User: The target is the DUF4864 domain-containing protein from Saccharospirillum: MRSLLLLLLCCQLLAAGVQAEDSDNALEDQFRNLITQQLSALRSGDAEAAWAWAHPNIKGRFLTADRFYTMIARQYQPLTEFSVIRFRELEAAGDNWMLPVWLRTDDDQQYLAVYVLSETNQGEWRIAGCQLAEYQPPGI

The starting nanobody, numbered sequentially along its chain, is: QVQLQESGGGLVQAGGSLRLSCAASGSLGSSYFMGWYRQAPGKQREFVAISAGRLTNYAGSVKGRFTISRDNAKNTVYLQMNSLEPEDTAVYYCNVTQGFPQYWGQGTQVTVSA

Reply: All structures and binding changes discussed here are computational predictions, not experimental observations.

User: Is the mutant with F33D and L55W better, worse or the same as the starting nanobody for binding the target?

Reply: Worse, by prediction. In the parent sequence, F33 in CDR1 rests on the target's strand residues M98, V114, V116, C130 and Q131, while L55 in CDR2 meets target P100 and V114. The mutant cannot be placed reliably, so its contacts are unknown. A charged aspartate plausibly suits that largely nonpolar surface poorly, though the bulky tryptophan may also contribute.

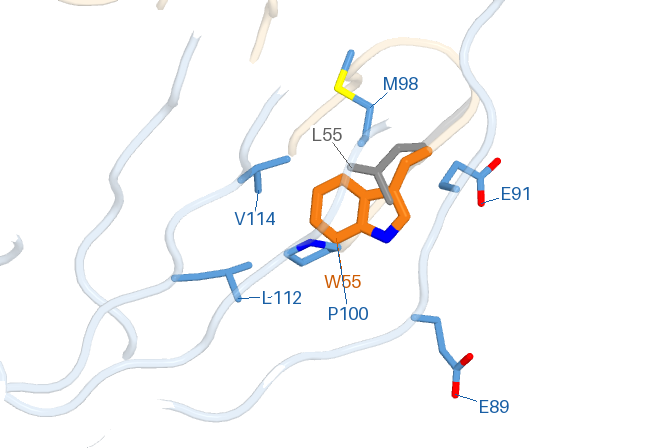
L55W is overlaid on the earlier pose near target P100 and V114, with the old side chain gray, the new one orange and target residues blue. The close-ups each come from a single predicted structure, whose polar contacts are dashed; the text counts only contacts that most of the models share.

User: Is the binder improved by I50V with Q102W?

Reply: It appears not; predicted binding worsens. I50 in CDR2 lies against target Q131, and Q102 in CDR3 only grazes target Q75 and Y76. Valine shortens the first side chain and tryptophan enlarges the second, but without a dependable pose the cause stays open.

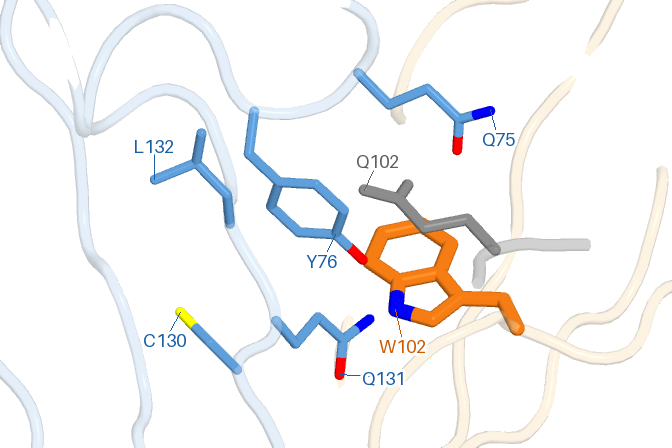
Q102W is shown near target Q75, Y76 and Q131.

User: Do L55I and N57H leave binding unchanged?

Reply: No, predicted binding goes up, and this mutant becomes the parent sequence. In CDR2, I55 keeps target P100 and V114 and adds M98. H57 retains target L112, reaches Y135 and hydrogen-bonds to the backbone of E134. Elsewhere, binder Y103 replaces Q98 as a hydrogen-bond partner of target R61. Histidine's ring offers both packing and polar bonding, which may suit this strand's end, but neither edit can be credited alone.

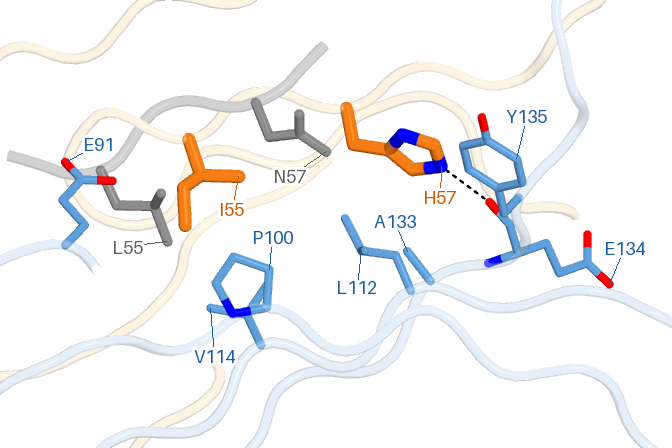
L55I and N57H are shown with target P100, L112, V114, E134 and Y135.

User: Is binding preserved in the mutant with T97M and F100L?

Reply: No, it's predicted to fall sharply. F100 in CDR3 fills a target pocket lined by I58, F62, F68, M71, I72, Y76, I127, G129 and C130. Leucine keeps only I58, F62, M71 and Y76, and binder G99 loses its backbone hydrogen bond to target C130. M97 adds target Y76 and C130, and binder R54 gains a salt bridge to target E91, but an underfilled pocket probably outweighs these gains.

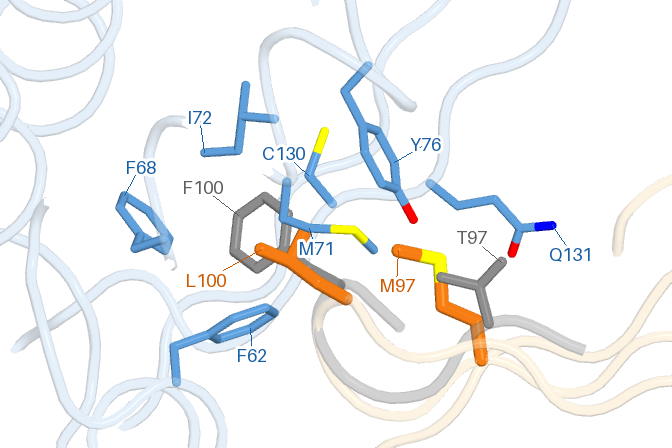
T97M and F100L are shown among target F68, I72, Y76 and Q131.

User: Assume M34Q and G99L are introduced. Is binding predicted to drop?

Reply: Yes, it's predicted to drop. Position 34 in CDR1 has no lasting target contact either way. L99 trades glycine's backbone bond to target C130 for contact with target N57 and I58, and binder T97 leaves target Q131. Position 34 usually faces a nanobody's core, so a polar glutamine could also unsettle the loops indirectly.

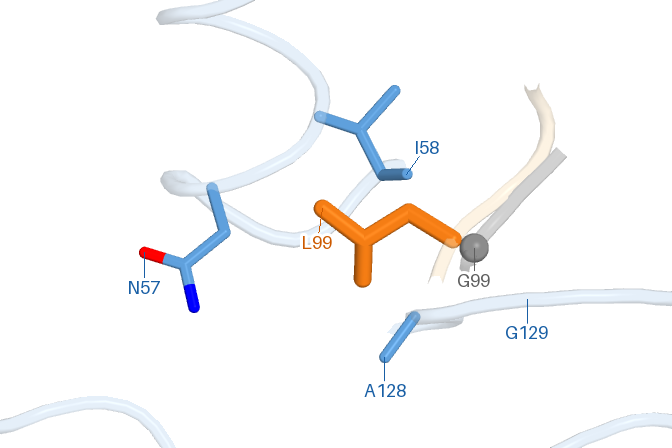
G99L is shown beside target N57 and I58.

User: Is G99L paired with Q98G better, worse or the same as the parent sequence?

Reply: Far worse, in the prediction. Position 98 in CDR3 only skims the target before and after. L99 touches target N57 and again lacks the bond to C130, while binder F100 loses target I127 and its backbone hydrogen bond to Y76. Moving the flexible glycine along the loop may disturb how F100 sits.

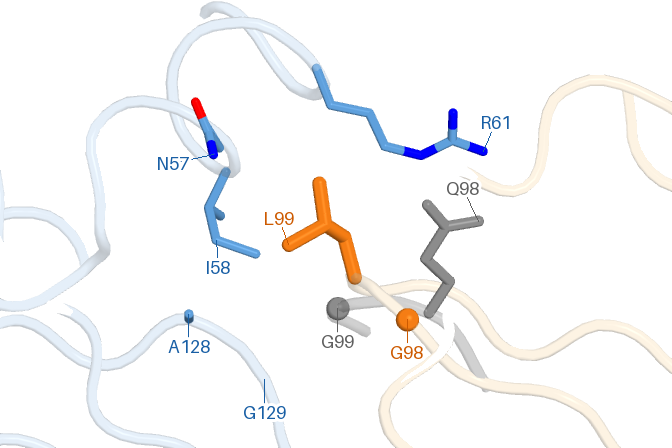
Q98G and G99L are shown near target N57, R61, A128 and G129.

User: Is the binder improved by G99D with P101I?

Reply: It appears so, by a large predicted margin, and both edits join the parent sequence. D99 gives up the backbone bond to target C130, which is evidently dispensable, and lies against target I58 and R61. I101 touches target R61 and F62 as proline does, and binder F100 adds target A128. A negative charge near the arginine may help, as may freeing CDR3 from proline's constraint; this pair doesn't separate the two.

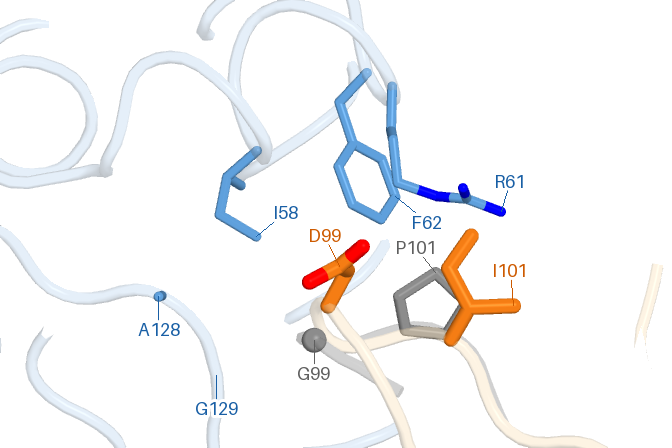
G99D and P101I are shown with target I58, R61 and F62.

User: Do F33D and F100W leave binding unchanged?

Reply: No, predicted binding goes down steeply. D33 keeps only target Q131, giving up V114, V116 and C130. W100 stays in the pocket, losing target A128 but reaching L79 and Y115. The contacts point toward the lost aromatic cover at position 33, although this mutant alone cannot clear the tryptophan.

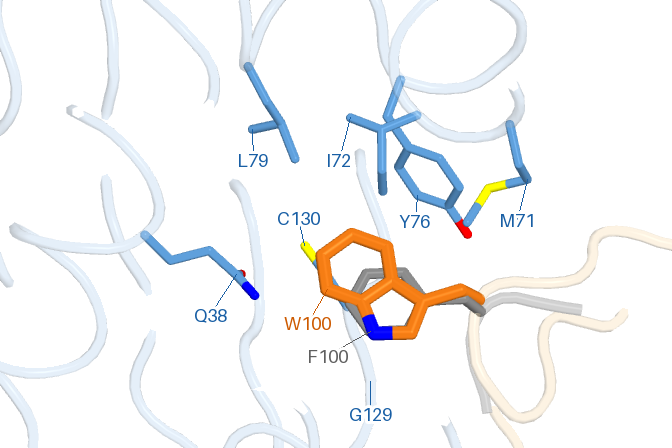
F100W is shown among target M71, I72, Y76 and L79.

User: Is binding preserved with I55L and D99F?

Reply: No, it's predicted to be reduced. L55 keeps target P100 but swaps E91 for V114. F99 keeps target I58 and leaves R61 for N57 and A128, while binder F100 loses its own contact with A128. Removing the charge beside R61 is a plausible cost, and the altered branching at position 55 may be another.

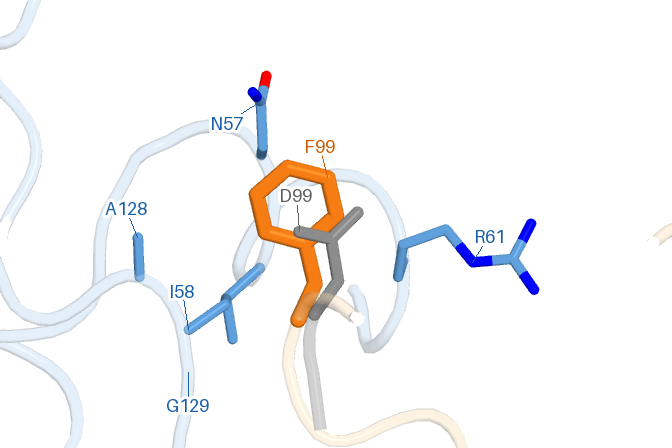
D99F is shown near target N57, I58, R61 and A128.

User: Assume D99E and I101D are introduced. Is binding predicted to drop?

Reply: Yes, a drop is predicted. The longer E99 stays on target I58 but leaves R61 and hydrogen-bonds to target N57. D101 forms a salt bridge with target R61 yet gives up isoleucine's packing against F62, and binder F100 loses target A128. An acid near R61 seems insufficient when the surrounding nonpolar contacts suffer.

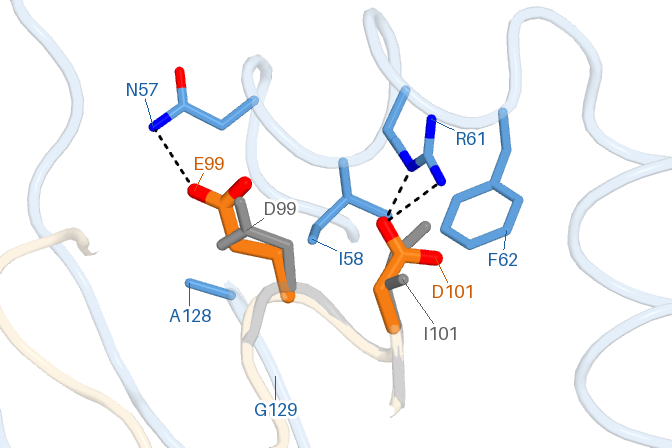
D99E and I101D are shown with target N57, R61 and F62.

User: Is the mutant with T97S and Q102D better, worse or the same as the parent sequence?

Reply: Worse, as modelled. T97 both packs against and hydrogen-bonds to target Q131, whereas serine only brushes it. Threonine's methyl group may help hold its hydroxyl in place. Position 102 stays at the fringe with either residue, though the added charge could matter, and framework F47 loses contact with target E134.

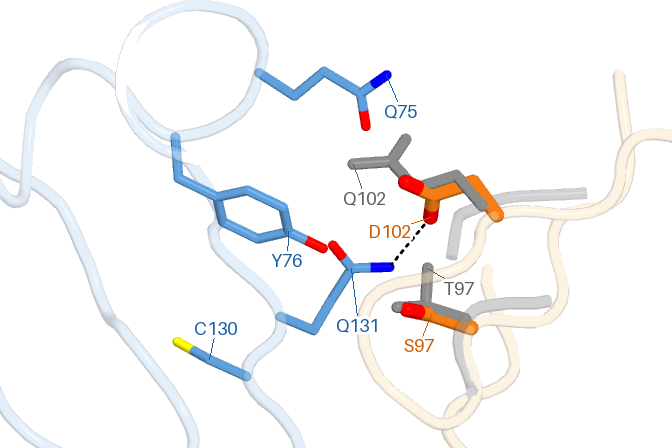
T97S and Q102D are shown near target Q75, Y76 and Q131.

User: Is the binder improved by H57Y with D99F?

Reply: It appears not; computed binding worsens. Y57 keeps target L112 and Y135, adds A133, and hydrogen-bonds to the backbone of Q136 instead of E134. F99 keeps target I58 and R61, adding N57 and a backbone bond with A128. However, binder F47 loses target E134, and binder F100 loses target A128. The new contacts may not repay these losses and the missing charge.

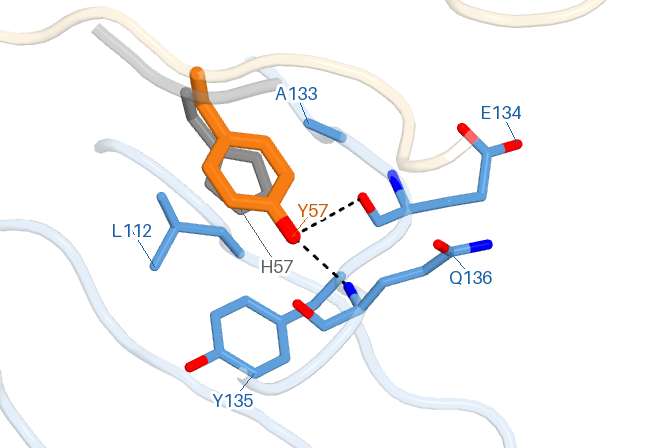
H57Y is shown with target L112, A133, E134, Y135 and Q136.

User: Do I55L and I101L leave binding unchanged?

Reply: No, binding is expected to go down. L55 touches target V114 instead of E91 and P100, and binder H57 loses its bond to the target's E134 backbone. L101 meets target R61 and F62 just as isoleucine does. The visible losses lie in CDR2, suggesting that side-chain shape matters there even at equal size.

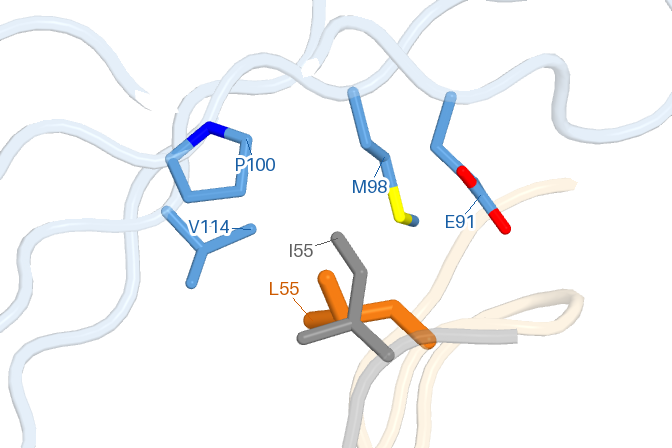
I55L is shown among target E91, M98, P100 and V114.

User: Is binding preserved with S31V and F100W?

Reply: Preserved and improved, according to the prediction, so both enter the parent sequence. V31 in CDR1 loses serine's hydrogen bond to target N96 but still touches it and adds V116. W100 gives up target A128, extends to L79 and Y115, and keeps its backbone bond to Y76. Binder I55 also picks up target M98. Both edits plausibly bury more nonpolar surface, and the result suggests that F33D drives the earlier loss alongside F100W.

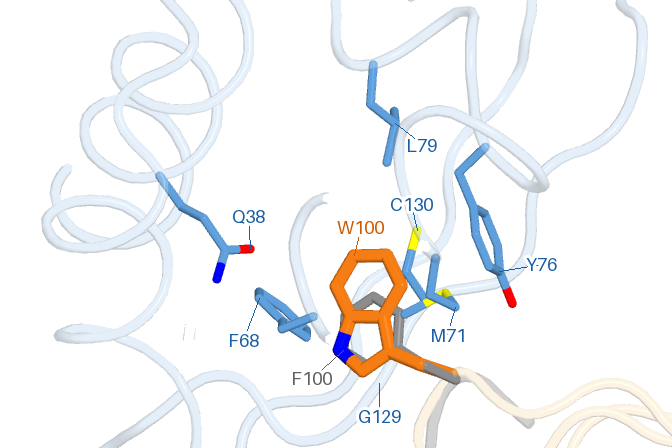
F100W is shown with target F68, M71, Y76 and L79.

User: Assume G53E and Q102I are introduced. Is binding predicted to drop?

Reply: No, it's predicted to stay about level, and the parent sequence is kept. E53 in CDR2 lies against target A93 and M98, where glycine hardly reaches. I102 loosens glutamine's contact with target Y76, binder F33 loses target C130, and binder N95 loses its hydrogen bond to target Q131. Gains and losses may cancel.

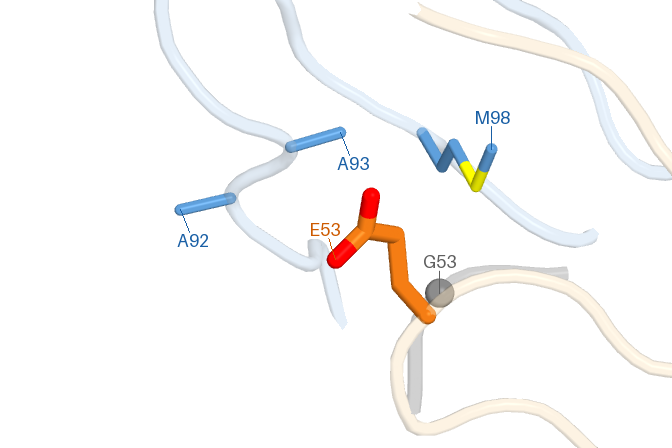
G53E is shown beside target A92, A93 and M98.

User: Is the mutant with F33T and W100L better, worse or the same as the parent sequence?

Reply: Worse, by prediction. T33 retains only target Q131, uncovering M98, V114, V116 and C130. L100 no longer reaches target I72, L79, Y115 or I127. Binder I50 gains target A133, but T97 and D99 lose their packing against target Q131 and I58, respectively. Both replacements seem too small for the spaces the aromatic rings occupy.

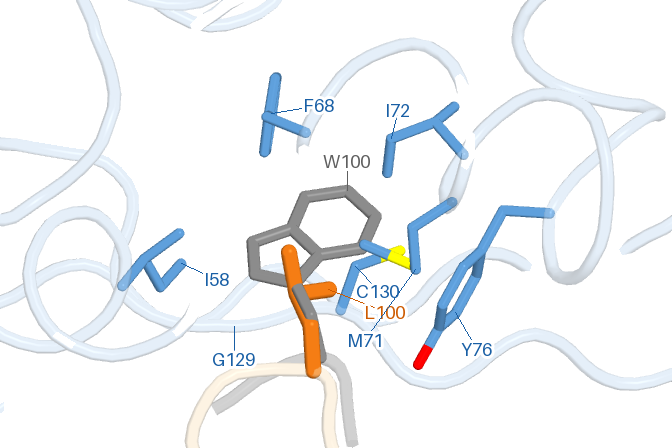
W100L is shown among target I58, F68, M71, I72 and Y76.

User: Is the binder improved by I55L with D99L?

Reply: It appears not; modelled binding weakens. L55 keeps target P100 but exchanges E91 and M98 for V114. L99 touches target N57 and I58 but cannot form the salt bridge that D99 makes with target R61 in the parent sequence. Either change could explain the decline.

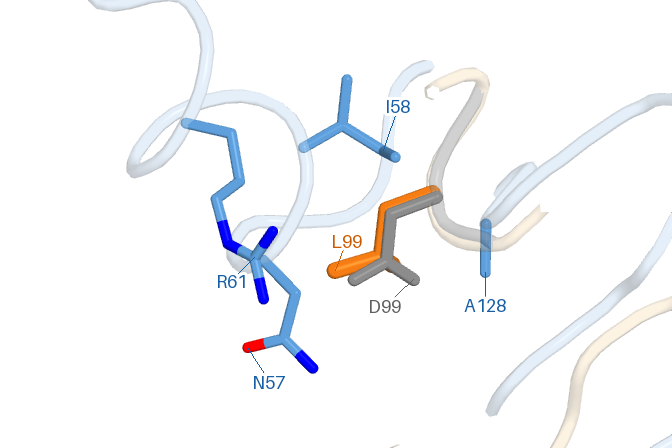
D99L is shown near target N57, I58 and R61.

User: Which design comes out best overall?

Reply: The one carrying S31V, L55I, N57H, G99D, F100W and P101I. It is predicted to bind far better than the starting nanobody, with a confidently modelled interface. Its sequence is: QVQLQESGGGLVQAGGSLRLSCAASGSLGSVYFMGWYRQAPGKQREFVAISAGRITHYAGSVKGRFTISRDNAKNTVYLQMNSLEPEDTAVYYCNVTQDWIQYWGQGTQVTVSA

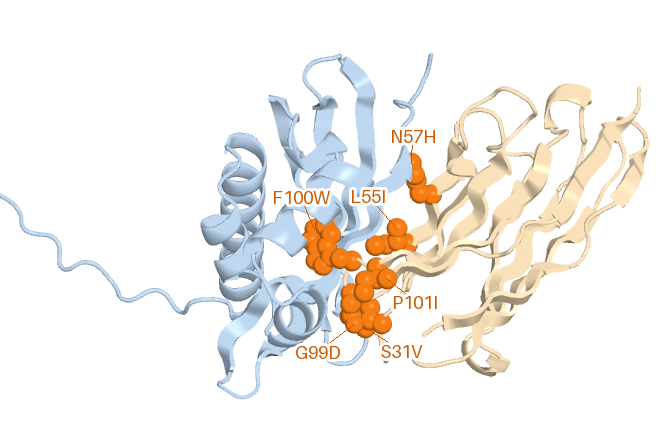
The whole complex shows the target in pale blue and the binder in pale orange, with side chains that differ from the start as orange spheres.

User: What does this target want from a binder?

Reply: The predictions favor two aromatic anchors: a large ring at binder position 100, tryptophan in the best design, filling the pocket around target F68, I72 and Y76, and F33 covering target M98, V114 and V116. Beside the pocket, they favor a short acid at 99 for target R61 and isoleucine at 101 against target F62.

Along the target's strands, they favor beta-branched side chains: V31 by target V116, I55 on target P100 and T97 bonded to target Q131. H57 adds a ring that can also hydrogen-bond to the target's E134 backbone.

Because the edits come in pairs, these individual preferences are inferences. With that caution, the predictions argue against small or charged residues at 33, leucine at 55 or 100, serine at 97, bulky nonpolar residues at 99 and moving the aspartate to 101.